# Reading a minibinder's interface with a TIGR02444 family protein

The starting design is a 93-residue minibinder that lays its second and third helices, and the loop between them, against a largely helical surface of a TIGR02444 family protein from Alkalimonas.

Target: MAKLPSAEQFWQFCLQCYPGMQQPLLSLQDELGANINLLLLLLYAEQQHWHWSVAEIAQLHQAVLPANQQVTLPIRQLRRQLSTEPTIKAALLKAELAAEQLEQQALLAACPKSAQSRSADLVGCYLQLLAPQTGRWQHILFDLRQSQPR

Starting design: ERYFFGGRVSKRTIRRLERLVRAFARRNPGLPRSARAVLRTLRRILRKLQRFPISPAIGNVARRIGDLLLVLAPSPEERRRLIAALNRIFAGQ

This is the structural model for those sequences.
């Protein structure tokens, strides 16, 4: 039924998309607390014409939090605090990248199996879930979509 | 200096790595404050990782933590000691 991406397919999609989409992705993370790996997964799902409910997107967000909060963020904080130690900083960056892959694996393991083929604004649904009282994210989403590779 | 890569990591591997970080910190009390902060954070991460499902991604994180210990080693002798311990841990011995 639903065809989930392999971890390698998803990672390759992210490598292709992230450099050109970095600024709006970081803005959504910093302003709304959006998880960048989940944002990228939702963009992938939109390309595949998958539909996930708001409840399913919320479950994905909850699934990524342990890896993000307990592994990625502590490593990132150390890397930022140790800016004058280049060898340690490089090793922390490599650990941070491994933690990002752990986040992606947590998301893929939690992906809903069923797929409904229809056009959907999954990223918009996620951002509305995170910030239901404001539409300020809409211009950032517009910028994100303008930066998305064809 | 060599680690097993990938999905051979177990819960026991994570526990032994946490104990190695603790032992390393106890053997090297003169480490700078910044290094001690790294070690405290690595121990916290390793304790949390014990509750995660085992996977290749967990193995990758564990290997990077091992690499961090090697970077923090204050002497060639300590580095050699860590390499030997890490090889035993990742080989499952």
């Amino acid at each position: 039924m639903a065809k989930l991406p392999s971890a390698e397919q998803f990672w390759q999609f992210c490598l292709q998309c992230y450099p050109g989409m970095q600024q709006p992705l970081l803005s959504l993370q910093d302003e709304l607390g959006a998880n960048i790996n989940l944002l990228l997964l939702l963009l992938y799902a939109e390309q595949q014409h998958w539909h996930w409910s708001v409840a399913e997107i919320a479950q994905l967000h909850q699934a990524v939090l342990p890896a993000n909060q307990q592994v990625t963020l502590p490593i990132r904080q150390l890397r930022r605090q140790l800016s004058t130690e280049p060898t340690i900083k490089a090793a922390l960056l490599k650990a941070e990248l491994a933690a990002e892959q752990l986040e992606q694996q947590a998301l893929l393991a939690a992906c809903p199996k069923s797929a409904q083929s229809r056009s959907a604004d999954l990223v918009g649904c996620y951002l509305q879930l995170l910030a239901p009282q404001t539409g300020r994210w809409q211009h950032i989403l517009f910028d994100l979509r303008q930066s998305q590779p064809r | 200096e060599r680690y097993f890569f990938g999905g051979r990591v177990s819960k026991r591997t994570i526990r032994r790595l946490e104990r190695l970080v603790r032992a390393f910190a106890r053997r090297n009390p003169g480490l700078p404050r910044s290094a001690r902060a790294v070690l405290r954070t690595l121990r916290r991460i390793l304790r949390k990782l014990q509750r995660f499902p085992i996977s290749p991604a967990i193995g990758n994180v564990a290997r990077r933590i091992g690499d961090l210990l090697l970077v923090l080693a204050p002497s060639p002798e300590e580095r050699r000691r860590l390499i030997a311990a890490l090889n035993r841990i990742f080989a499952g011995q």

The binder's helix 2 runs along the target from Gln70 to Leu78, while helix 3 follows it from Thr87 to Gln105. Between them, the binder's Phe52 rests against target Pro66, Ala67 and Leu102.

All structures and effects on binding here are a model's predictions, not measurements. Every swap is in the binder, and each mutant is built from and compared with the incumbent, the best design so far.

## 1. V38I, I45L

What do these two hydrophobic swaps in helix 2 do?

Computed binding goes down sharply. In the incumbent, Val38 touches target Leu78, and Ile45 meets target Val71, Pro74 and Ile75. The mutant cannot be placed reliably, so its contacts are unknown. Shape may matter here even when the chemistry is conserved.

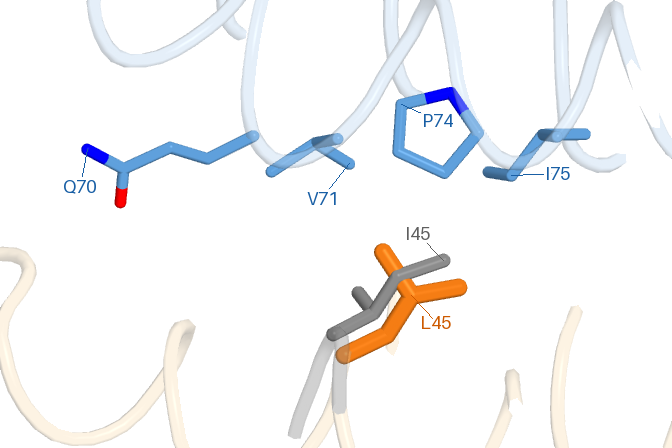
I45L beside target Gln70, Val71, Pro74 and Ile75, with the old side chain gray, the new one orange and target residues blue. These views use one predicted model apiece and draw its polar contacts as dashes; the discussion ignores those that don't recur across predictions.

## 2. V38I, F52R, P56E, V61L

How does this mix of added bulk and charge fare?

Computed binding goes far down, and no dependable arrangement emerges. Arg52 puts a charge where a ring met nonpolar target residues, a plausible cost. But Val38 and Val61, which lay against target Leu78 and Ala98/Leu102 respectively, also grow. Pro56 had no consistent contact to lose.

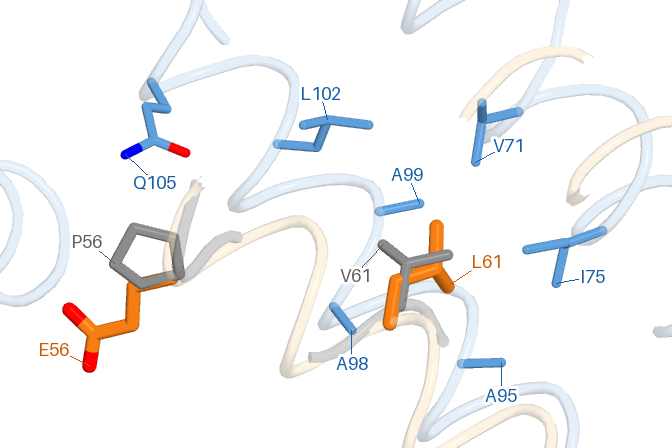
V61L and P56E, with target residues including Ala98, Leu102 and Gln105.

## 3. T41P, L49V, F52I, N60F

What follows from these swaps across both helices and the loop?

Computed binding drops steeply, leaving the binder's position uncertain. Proline may distort helix 2 where Thr41 met target Pro74 and Leu78, and the Phe52 ring is gone too. The binder's Leu49 and Asn60 only grazed the target.

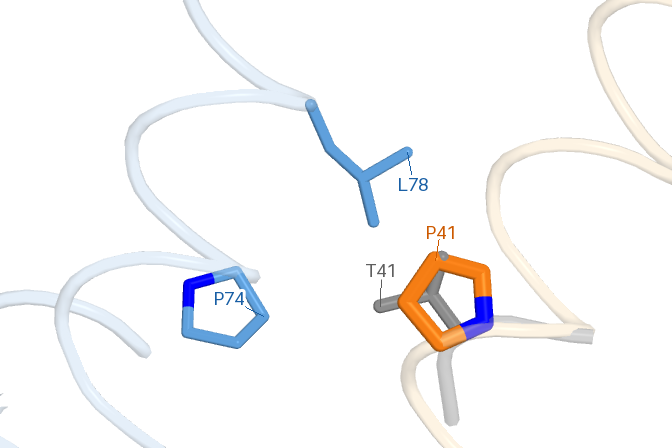
T41P laid onto the earlier design's pose, near target Pro74 and Leu78.

## 4. S34A, F52V, I58T, V71T

Where does a set including two new threonines lead?

Computed binding goes down a long way, with no trustworthy placement. The threonines add hydroxyls where the binder's Ile58 met target Leu102 and its Val71 met target Thr87 and Ile88. With Phe52 also shrinking, lost hydrophobic contact is a likely cause.

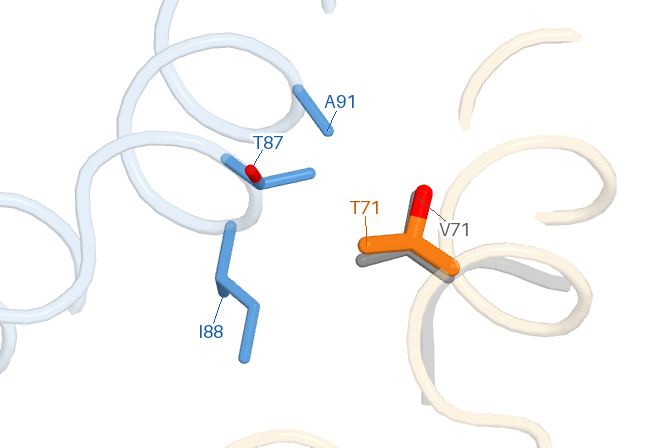
V71T beside target Thr87, Ile88 and Ala91.

## 5. F52L, S55I

What happens with two swaps in the connecting loop?

Computed binding again falls heavily. The binder's Ile55 sits more firmly against target Leu102 and Gln105 than serine did, but Leu52 only skims target Pro66 and Leu102, and binder Ile58 loses Leu102. The new contact apparently cannot make up for these losses.

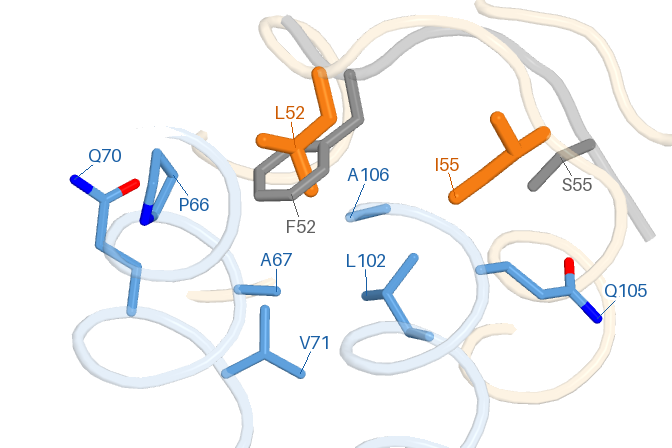
F52L and S55I, with target residues including Pro66, Ala67, Leu102 and Gln105.

## 6. G6N, A37L, I45V, K48A

How does the binder respond to these four swaps?

Computed binding goes up substantially, and this mutant becomes the incumbent. Of its target partners, position 45 keeps only Val71, while Ala48 still meets target Gln70. The binder's Arg44 and Leu49 now reach target Pro74 and Val71, and Arg51 hydrogen-bonds to Gln70, although binder Val61 loses Leu102.

Smaller side chains may let helix 2 settle differently, but no swap is isolated. Asn6 makes no steady contact, and position 37 still just brushes target Leu78.

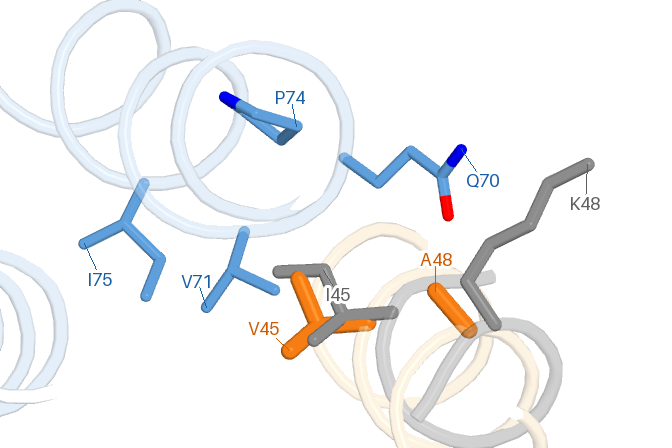
I45V and K48A beside target Gln70, Val71, Pro74 and Ile75.

## 7. T41A, A48L, N60W, V71L

What comes of shrinking one side chain and enlarging three?

Computed binding goes down markedly. The binder's Ala41 loses target Pro74, and Trp60 gives up asparagine's hydrogen bond to target Gln101. Leu48 and Leu71 keep their partners, but binder Arg44, Val45 and Arg51 lose their contacts. This suggests a loosened helix 2, which a new backbone hydrogen bond from binder Ala57 to target Gln105 does not offset.

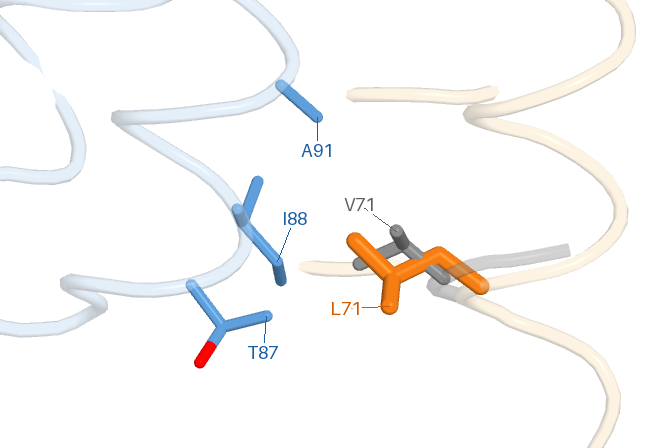
V71L beside target Thr87, Ile88 and Ala91.

## 8. T41Y, L68R

What is the effect of a new tyrosine and arginine?

Computed binding plunges, and the model finds no convincing fit. Tyrosine may be too large for Thr41's place against target Pro74 and Leu78. Arginine brings charge to the nonpolar spot where Leu68 met target Ala91 and Leu92. Either could be responsible.

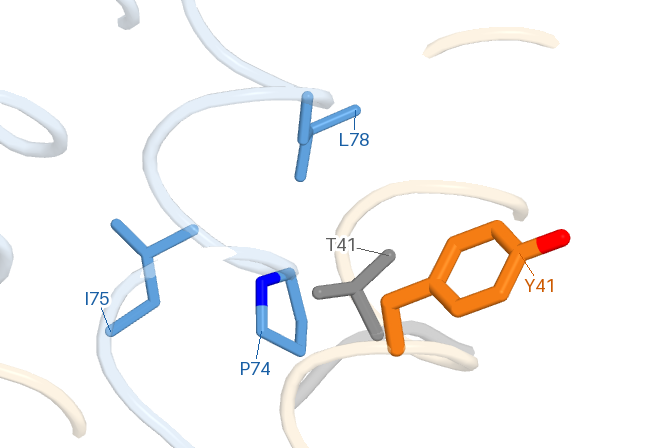
T41Y laid onto the earlier design's pose, near target Pro74, Ile75 and Leu78.

## 9. I58V, R64E

How do a smaller side chain and a reversed charge play out?

Computed binding goes up, and both swaps enter the new incumbent. The binder's Arg64 lay close to the positive target Lys94. Glu64 keeps contact with Lys94 and Ala95 without that like-charge pairing, which may help. Meanwhile, binder Val58 eases away from target Leu102, Val45 gains target Ile75, and Leu49 loosens from target Val71.

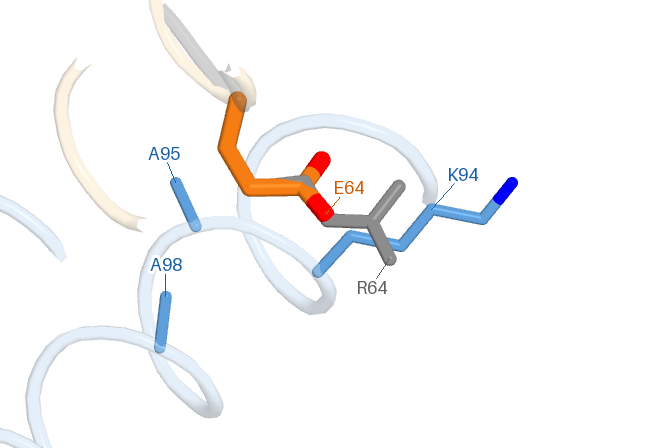
R64E beside target Lys94, Ala95 and Ala98.

## 10. V38L, A48G, V58I, E64R

What if those two swaps are undone alongside two in helix 2?

Computed binding goes down by a wide margin. The binder's Leu38 adds target Leu82, Ile58 regains Leu102, and Arg64 is back beside Lys94. Gly48 scarcely reaches target Gln70 and may destabilize its helix. The binder also loses hydrogen bonds to target Glu85 and Gln70, and Val45's contact with Ile75.

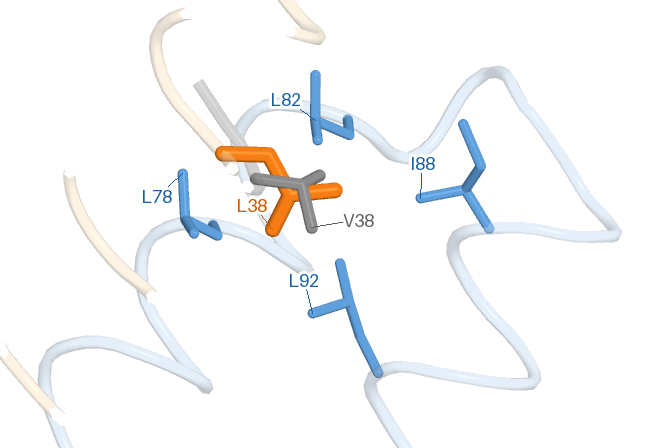
V38L among target Leu78, Leu82, Ile88 and Leu92.

## 11. V45I, A48K, E64R, L69I

What happens when three starting residues return together with L69I?

Computed binding holds about level, so the incumbent stays. The binder's Ile45 regains target Pro74 and Lys48 meets Gln70, while Arg51's hydrogen bond disappears. Binder Leu37 and Ser55 gain contacts, and Ile69 has no steady partner. Evidently Val45, Ala48 and Glu64 are not indispensable, which cautions against crediting them alone for earlier gains.

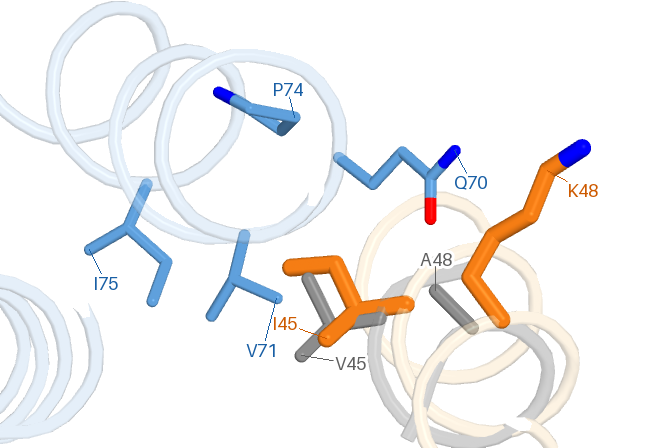
V45I and A48K beside target Gln70, Val71, Pro74 and Ile75.

## 12. L37A, L49I

Do these swaps in helix 2 make a difference?

Computed binding hardly moves, and neither is kept. Before and after, position 37 only skims target Leu78, and position 49 skims target Val71 and Leu102. Such light contact may explain the tolerance.

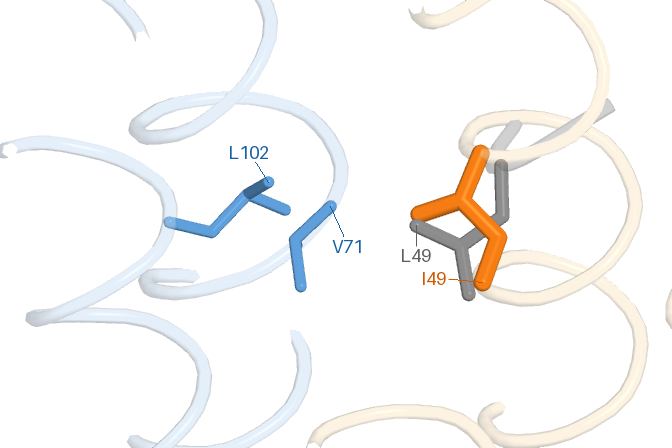
L49I near target Val71 and Leu102.

## 13. L37F, N60S

How does a new ring fare alongside a smaller polar residue?

Computed binding is essentially unchanged, and the incumbent remains. The binder's Phe37 gains no real hold on target Leu78, and Ser60, like asparagine in this incumbent, only brushes target Ala98 and Gln101. Binder Val45 loses target Ile75 at little apparent cost.

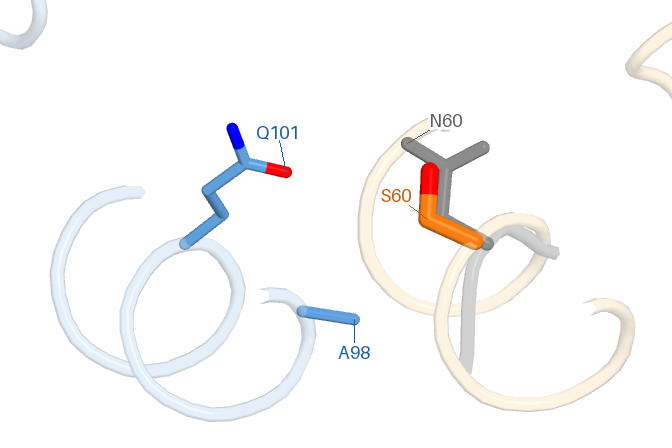
N60S near target Ala98 and Gln101.

## 14. V38I, R44W, F52L, E64R

What does this combination, with its tryptophan, produce?

Computed binding goes down, and the binder sits differently. Its Ile38 moves from target Leu78 to Ile75, Ala95, Ala98 and Ala99, while position 44 leaves Pro74 for Thr87, Ile88 and Ala91. Leu52 ends up at target Glu85, and Arg64 hydrogen-bonds to target Gln77. These contacts reflect a rearranged complex, so they say little about each swap's fit at its old site.

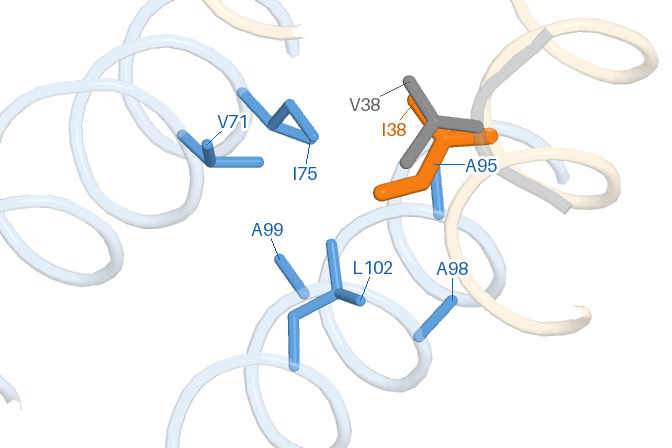
V38I with the old binder laid onto the new pose, near target Ile75, Ala95, Ala98 and Ala99.

## 15. S34I, L72I

What do these two isoleucines change?

Computed binding stays about the same, and the incumbent stands. The binder's Ile34 trades serine's hydrogen bond to target Glu85 for side-chain contact with Leu82 and Glu85, perhaps an even exchange. Ile72 meets target Ile88 as leucine did.

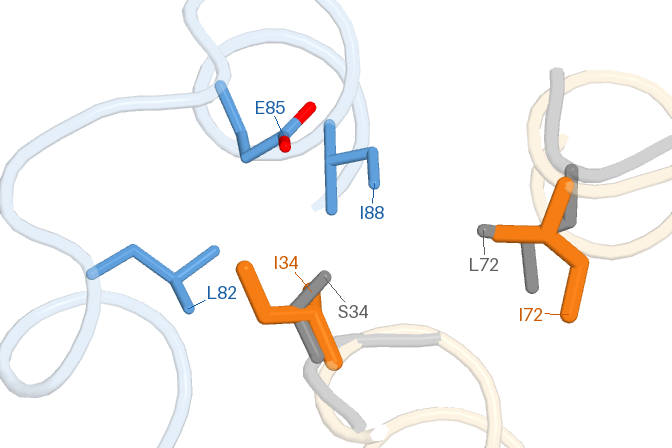
S34I and L72I beside target Leu82, Glu85 and Ile88.

## What the target wants

The best design is mutant 9, carrying G6N, A37L, I45V, K48A, I58V and R64E. Its interface is confidently predicted, and its computed binding is far above the start.

Final design: ERYFFNGRVSKRTIRRLERLVRAFARRNPGLPRSARLVLRTLRRVLRALQRFPISPAVGNVAREIGDLLLVLAPSPEERRRLIAALNRIFAGQ

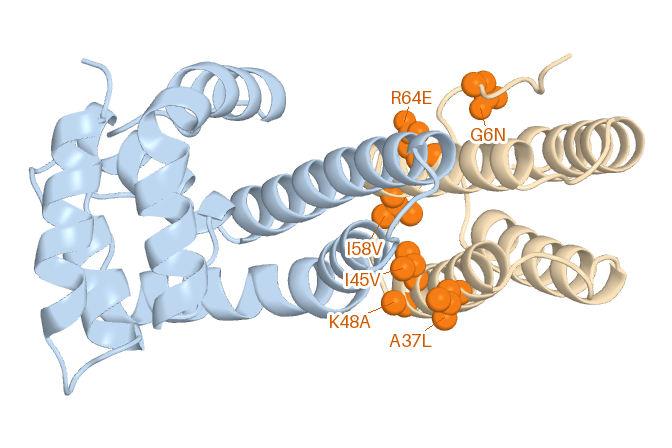
The whole final complex, with the target pale blue, the binder pale orange and side chains that differ from the start as orange spheres.

The predictions favor compact binder side chains on helix 2: Val38 and Thr41 against target Leu78 and Pro74, and valine or isoleucine at 45 against target Val71 and Ile75. In the loop they favor the Phe52 ring, spanning target Pro66, Ala67, Val71 and Leu102. On helix 3, the binder's nonpolar Ala57, Val61, Leu68, Val71 and Leu72 cover the target from Gln105 back to Thr87.

Around this core, binder Ser34, Arg51 and Ser55 hydrogen-bond to target Glu85, Gln70 and Gln105, and Glu64 suits target Lys94, though none appears essential. Binder positions 34, 37, 49, 60 and 72 accept some variation.

The predictions argue against replacing Phe52, enlarging Val38, changing Thr41, putting glycine at 48, or bringing charge or polarity into helix 3's nonpolar face. These swaps always came with others, so each warning remains an inference.